Student: Which surface does this nanobody cover? The target is a bacterial PqqD family protein: MSDNESGTPRAKWSRSQRFRLTPAGRDAGNSYRQDIVASRAEAGRKSFDEARGAWAARLALEPTDGLYLGELLEAPRTIQEIVAALDGCGPQRSDVRPAIERLVHVRMMELVEPPPAPPAPRWRW

The starting binder is: QVQLQESGGGLVQAGGSLRLSCAASGSISSFALMGWYRQAPGKQREFVAISDGALKAIAGSVKGRFTISRDNAKNTVYLQMNSLEPEDTAVYYCNVDRFGPEYWGQGTQVTVSA

The predicted pose of the binder on its target:
Amino acid sequence: MSDNESGTPRAKWSRSQRFRLTPAGRDAGNSYRQDIVASRAEAGRKSFDEARGAWAARLALEPTDGLYLGELLEAPRTIQEIVAALDGCGPQRSDVRPAIERLVHVRMMELVEPPPAPPAPRWRW
Amino acid sequence: QVQLQESGGGLVQAGGSLRLSCAASGSISSFALMGWYRQAPGKQREFVAISDGALKAIAGSVKGRFTISRDNAKNTVYLQMNSLEPEDTAVYYCNVDRFGPEYWGQGTQVTVSA
């Protein structure tokens, strides 16, 4: 796939491409959960938006990146799975792919090697 | 798209116990926060407890008396309420927070008589 096109490029990964967290991305995702949980316990001290912003500033990330990192803490996922999981959570569907591209570029996420094709049963009919 | 169903409220004498349950229908992120808030008449809704399944936070006013737990396989959060006091009388609301959008149950009444 082209590495640069003018305008909005179409997808350069297959629909089945999965992504996972790097060790840095896992640490970031876990720290996001810790900071958000702590902010809820501190009644009246921080809003959700303030806590998310402080987390992002500390890590040089965007405030919404916690959502994307969080979706990958338990398992690798495709972009379509991330889009479905975050439907109604704020990010628009068109925001997800550019965010994943950025998070791969800054080494918070990485591509997962596709699984091998299943063996064809040559002895069956 | 998440719907929440609370149960377990009711009338109990001071010193008694209740266990609240909240089941989420629909797909939630495995890292969404589930928890409990309460609102007494004429007061603002206040935080009680929240958990993501591994971490938890609990309001200081109920620490040591209330315990939150979660069954991720059932998308259900529980609030065990011990040593209840009349000041715990409120409508208790289940909350699911997907790190921005929040979903609320209809509430379940807890009434603690002296």
């Amino acid at each position: 796939m082209s590495d640069n096109e003018s305008g909005t490029p179409r997808a350069k990964w297959s629909r089945s491409q999965r992504f996972r967290l790097t060790p840095a991305g896992r640490d970031a995702g876990n720290s996001y959960r810790q900071d958000i949980v702590a902010s809820r316990a501190e009644a009246g001290r921080k809003s959700f938006d303030e806590a998310r912003g402080a987390w992002a500033a500390r890590l040089a990330l965007e405030p919404t990146d916690g959502l994307y990192l969080g979706e990958l803490l338990e398992a690798p996922r495709t972009i379509q799975e991330i889009v479905a999981a975050l439907d109604g959570c704020g990010p628009q569907r068109s925001d997800v792919r550019p965010a994943i591209e950025r998070l791969v570029h800054v080494r918070m996420m990485e591509l997962v090697e596709p699984p091998p094709a299943p063996p064809a049963p040559r002895w069956r009919w | 798209q998440v719907q929440l169903q609370e149960s377990g409220g009711g009338l109990v004498q001071a010193g008694g116990s209740l266990r609240l349950s909240c089941a989420a229908s629909g797909s939630i992120s495995s890292f969404a926060l589930m928890g409990w808030y309460r609102q007494a008449p004429g007061k603002q809704r206040e935080f009680v407890a929240i958990s993501d399944g591994a971490l938890k936070a609990i309001a200081g006013s109920v620490k040591g008396r209330f315990t939150i737990s979660r069954d991720n396989a059932k998308n259900t959060v529980y609030l065990q309420m011990n040593s209840l006091e009349p000041e715990d009388t409120a409508v208790y609301y289940c909350n699911v927070d997907r790190f921005g959008p929040e979903y609320w149950g209809q509430g379940t009444q807890v009434t603690v008589s002296a």

Tutor: A mostly helical patch, including target Arg33, Val37, Arg40, Phe48 and Leu67, plus the loop around Cys89. Numbering runs sequentially along each chain, without an antibody scheme. Every structure and outcome here is computed, and none is measured.

Student: The first candidate is P101H. Binder Pro101, in CDR3, grazes target Gly88 and Cys89. What is the binding consequence?

Tutor: Enhanced predicted binding, so it becomes the running best. His101 has no steady target contact, but binder Asp52 now packs on target Val37, and binder Phe99 on Leu86. Replacing the rigid proline may let the loop settle differently.

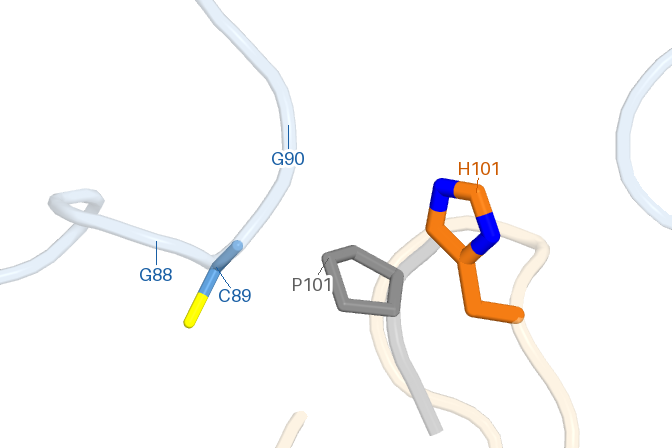
P101H by target Gly88, Cys89 and Gly90, with the old side chain gray, the new one orange and target residues blue. Each close-up shows one of several predicted models, with close polar atoms joined by dashes; the text counts only contacts that most of the models share.

Student: Binder Ile50, in CDR2, packs on target Arg40. True or false: with I50V, the binder no longer binds as well?

Tutor: False; it is predicted to bind about as well, and Ile50 stays. Valine only brushes target Val37 and Arg40, so close packing here seems dispensable.

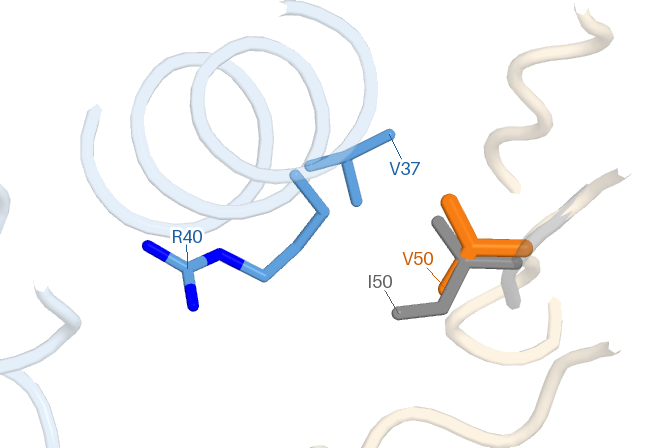
I50V by target Val37 and Arg40.

Student: Binder Leu33, in CDR1, packs on target Ile36 and Arg40. Is L33R a gain, loss or wash?

Tutor: A large predicted loss, with no reliable bound arrangement. Arginine probably brings unwelcome length and positive charge to a greasy spot beside target Arg40.

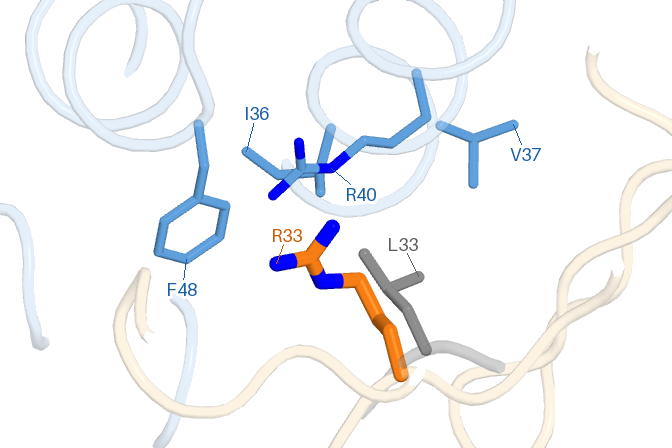
L33R by target Ile36, Val37, Arg40 and Phe48.

Student: Back to binder Ile50, against target Arg40. Is I50F a good or bad idea for binding?

Tutor: Bad; predicted binding drops, and the binder's placement becomes uncertain. Since valine is tolerated, the ring may simply be too bulky.

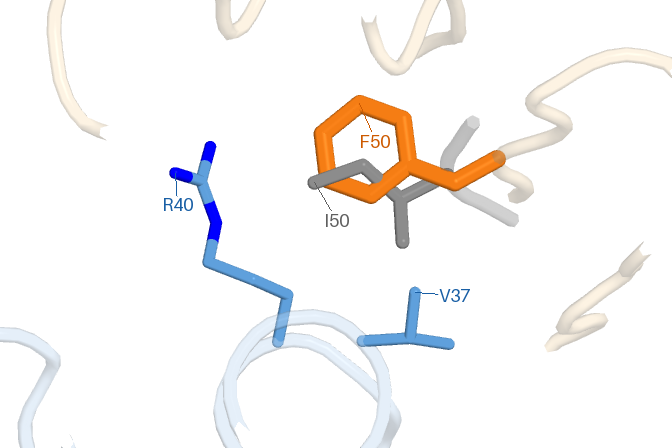
I50F by target Val37 and Arg40.

Student: Binder Phe99, in CDR3, rests on target Phe48, Leu67, Leu86 and Cys89. Is F99Q an improvement or a regression?

Tutor: Neither; it is predicted to perform on par, so Phe99 stays. Glutamine still packs on Phe48 and Leu67 and hydrogen-bonds to target Tyr32, perhaps offsetting the lost hydrophobic contact.

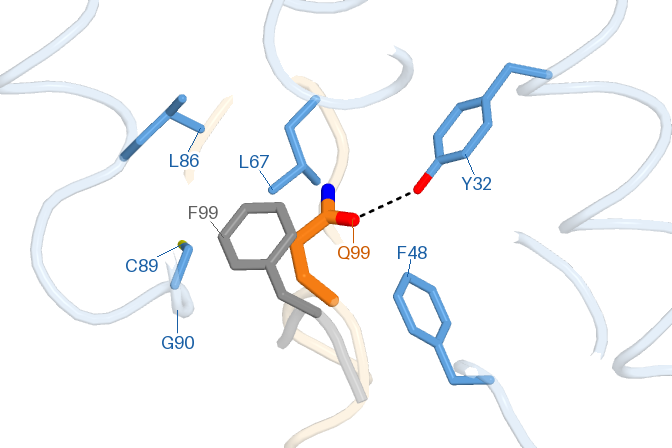
F99Q among target Tyr32, Phe48, Leu67, Leu86, Cys89 and Gly90.

Student: Binder Asp97, in CDR3, forms a salt bridge with target Arg40. With only D97G changed, how would affinity compare?

Tutor: Far lower in the prediction, and no convincing complex emerges. The charge pair is likely an anchor, though glycine may also loosen the loop.

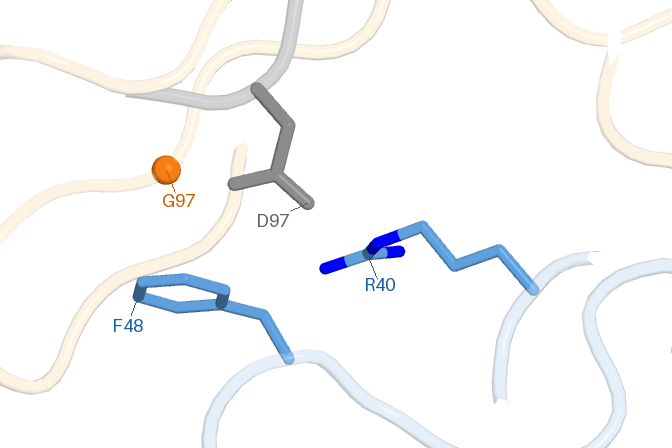
D97G by target Arg40 and Phe48.

Student: Binder Asp52, in CDR2, makes a salt bridge with target Arg33 and touches Val37. What does D52E do?

Tutor: It reduces predicted binding and leaves the docking uncertain. The charge is unchanged, so the extra length probably fits poorly against the helix.

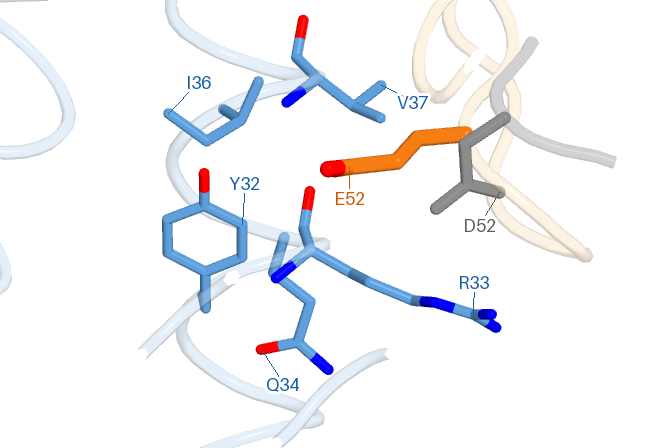
D52E, laid onto the earlier design's pose, by target Tyr32, Arg33, Gln34, Ile36 and Val37.

Student: Binder Leu33 again, on target Ile36 and Arg40. True or false: L33I weakens binding?

Tutor: False; predicted binding is about level, and Leu33 stays. Isoleucine keeps both contacts and adds target Val37. Binder Ile50 and Leu55 also reach Val37, and binder Phe31 reaches Tyr32, without evident benefit. Either aliphatic shape seems to suit this spot.

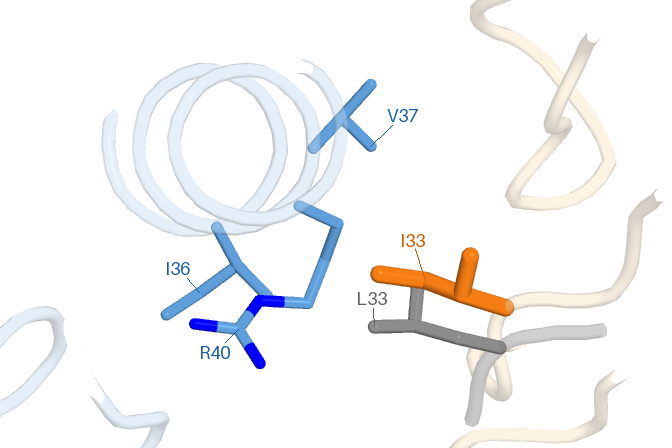
L33I by target Ile36, Val37 and Arg40.

Student: Binder Gly100, in CDR3, lightly touches target Phe48. G100T: gain, loss or wash?

Tutor: A predicted loss. Threonine touches Phe48 just as lightly, so the contacts don't explain it. The loop may need a backbone shape that glycine adopts most easily.

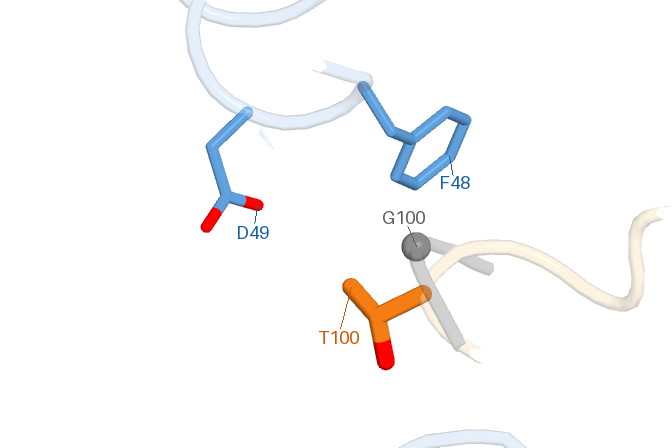
G100T by target Phe48 and Asp49.

Student: Binder Arg98, also in CDR3, skims target Asp87, Gly88 and Cys89. Is R98Y a good idea?

Tutor: No; binding is expected to drop. Tyrosine packs on Cys89, but a flexible, positive side chain may better suit the exposed backbone oxygens and acidic Asp87 of this target loop.

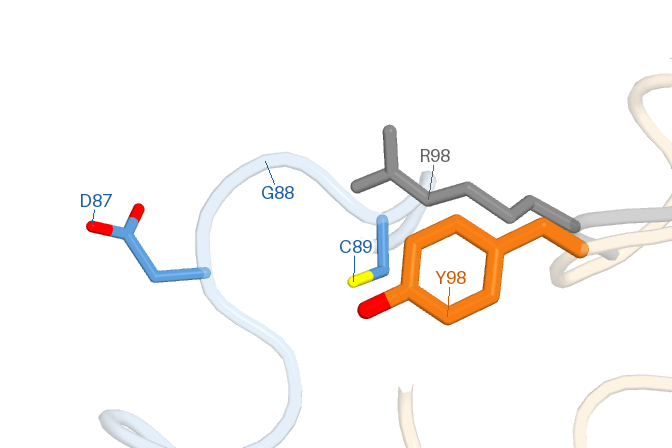
R98Y by target Asp87, Gly88 and Cys89.

Student: Now G100S, at the binder glycine that grazes target Phe48. Improvement or regression?

Tutor: A predicted regression, without a dependable binding mode. Serine and threonine both fare worse, suggesting that even a small side chain disturbs this loop.

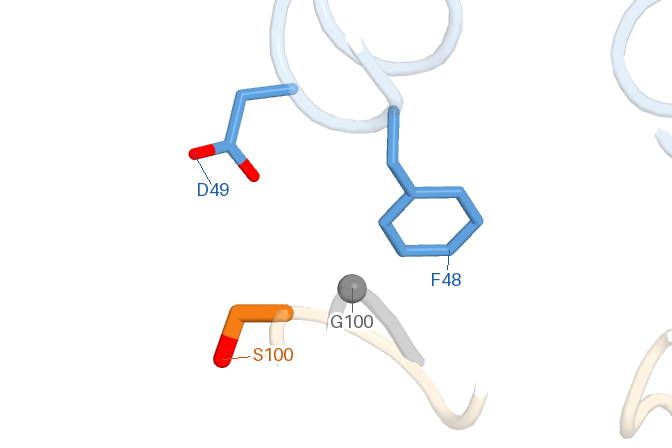
G100S by target Phe48 and Asp49.

Student: Imagine D52A, at the binder aspartate that pairs with target Arg33 and touches Val37. How would affinity compare?

Tutor: Comparable, by prediction, so Asp52 stays. Alanine packs on Arg33 and makes a backbone hydrogen bond to it, while binder Phe31 picks up target Tyr32. Taken with glutamate, this suggests that compactness matters more here than charge.

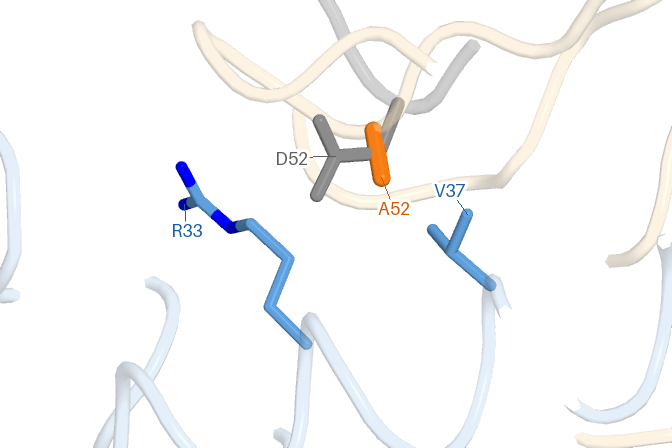
D52A by target Arg33 and Val37.

Student: Binder Ala57, in CDR2, just reaches target Val37 and Ala41. What follows from A57F?

Tutor: Reduced predicted binding, with no trustworthy placement. There is probably too little room for a ring against this helix.

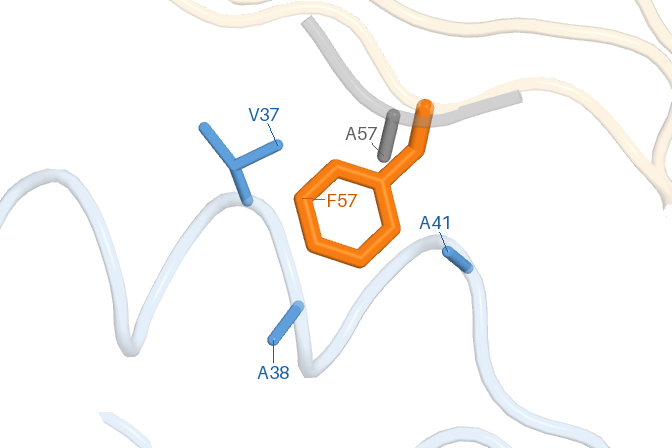
A57F by target Val37, Ala38 and Ala41.

Student: Binder Leu55, in CDR2, lies on target Arg33 and Gln34. True or false: with L55N, it binds less well?

Tutor: False; it is predicted to bind better, and this is the new running best. Asparagine packs on target Gln34 and Val37. A smaller, polar side chain may suit this partly polar surface, although no new hydrogen bond to the target appears.

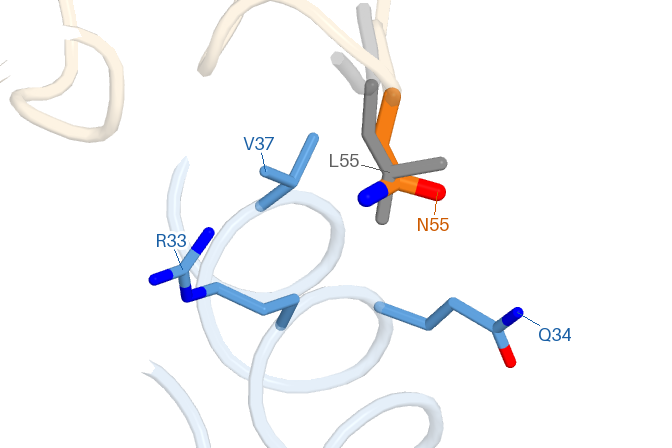
L55N by target Arg33, Gln34 and Val37.

Student: Binder Ala57 now packs on target Val37. A57L: gain, loss or wash?

Tutor: A predicted loss. Leucine touches target Val37 and Ala41, but binder Asn55 loses Val37 and binder Phe99 loses Leu86. Binder framework Tyr37 trades its hydrogen bond to target Arg45 for one to the Arg40 backbone. As with phenylalanine, added bulk seems to push the binder out of place.

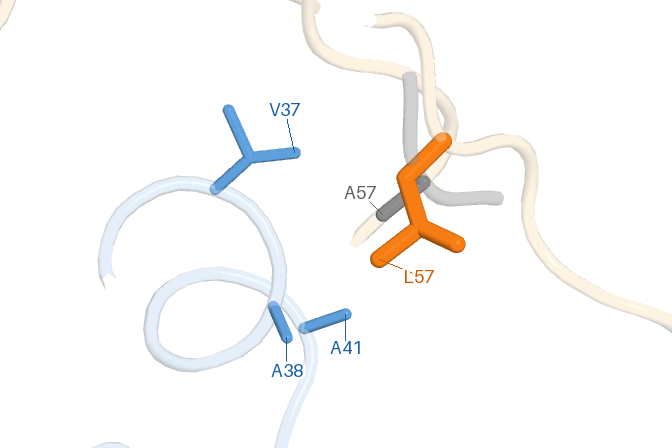
A57L by target Val37, Ala38 and Ala41.

Student: Binder Phe31, in CDR1, packs on target Arg33 and Glu74. Is F31W a good or bad idea?

Tutor: Good; predicted affinity rises greatly, and the change is kept. Tryptophan packs on target Tyr32, Arg33, Leu67, Gly70 and Glu71, and hydrogen-bonds to Glu71. Binder Asp52 also gains a backbone hydrogen bond to Arg33. The larger ring probably fills the space over Gly70, and it has an NH donor that phenylalanine lacks.

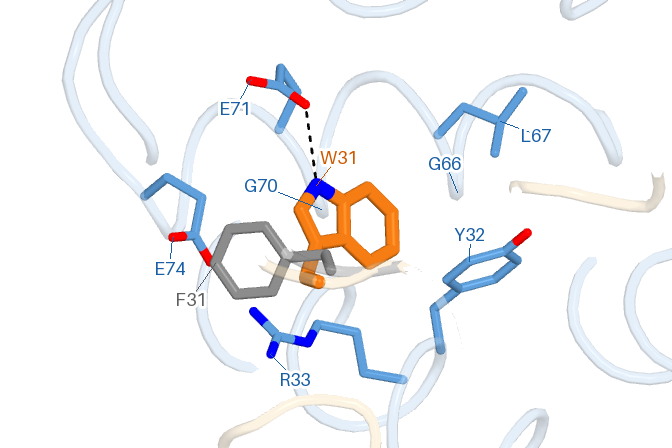
F31W among target Tyr32, Arg33, Gly66, Leu67, Gly70, Glu71 and Glu74.

Student: Which design is best overall?

Tutor: The one carrying F31W/L55N/P101H, predicted to bind far better than the start, with a confidently modelled interface: QVQLQESGGGLVQAGGSLRLSCAASGSISSWALMGWYRQAPGKQREFVAISDGANKAIAGSVKGRFTISRDNAKNTVYLQMNSLEPEDTAVYYCNVDRFGHEYWGQGTQVTVSA

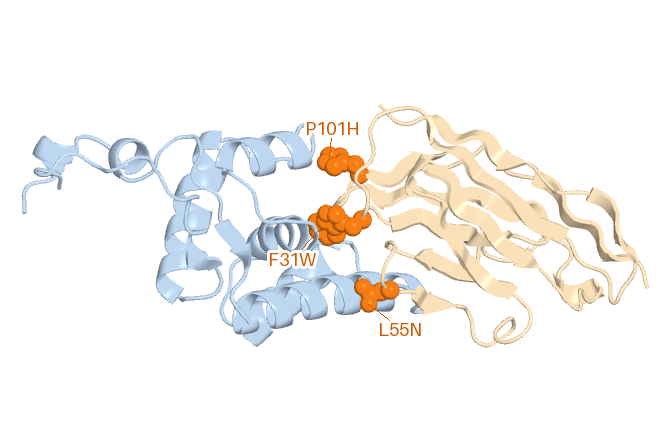
The final complex, with the target pale blue, the binder pale orange and the side chains that differ from the start as orange spheres.

Student: So what does this target want from a binder?

Tutor: The predictions favor tryptophan at binder position 31, between the target helices and bonded to Glu71. Around target Arg40, they favor aspartate at binder position 97, leucine or isoleucine at 33, and isoleucine or valine at 50. The binder's framework contributes too: Phe47 packs on Arg40 and Ala41, and Tyr37 hydrogen-bonds to Arg40 and Arg45.

In CDR2, they favor compact residues: aspartate or alanine at 52, asparagine at 55 and alanine at 57. In CDR3, they favor Arg98, finally bonded to the backbone of target Ala85 and Asp87, then phenylalanine or glutamine at 99, Gly100, and His101, which ends up against target Cys89. Binder Glu102 adds a salt bridge to target Arg45.

On the binder, they argue against arginine at 33, extra bulk at 50, 52 or 57, tyrosine at 98, and giving up Asp97 or Gly100.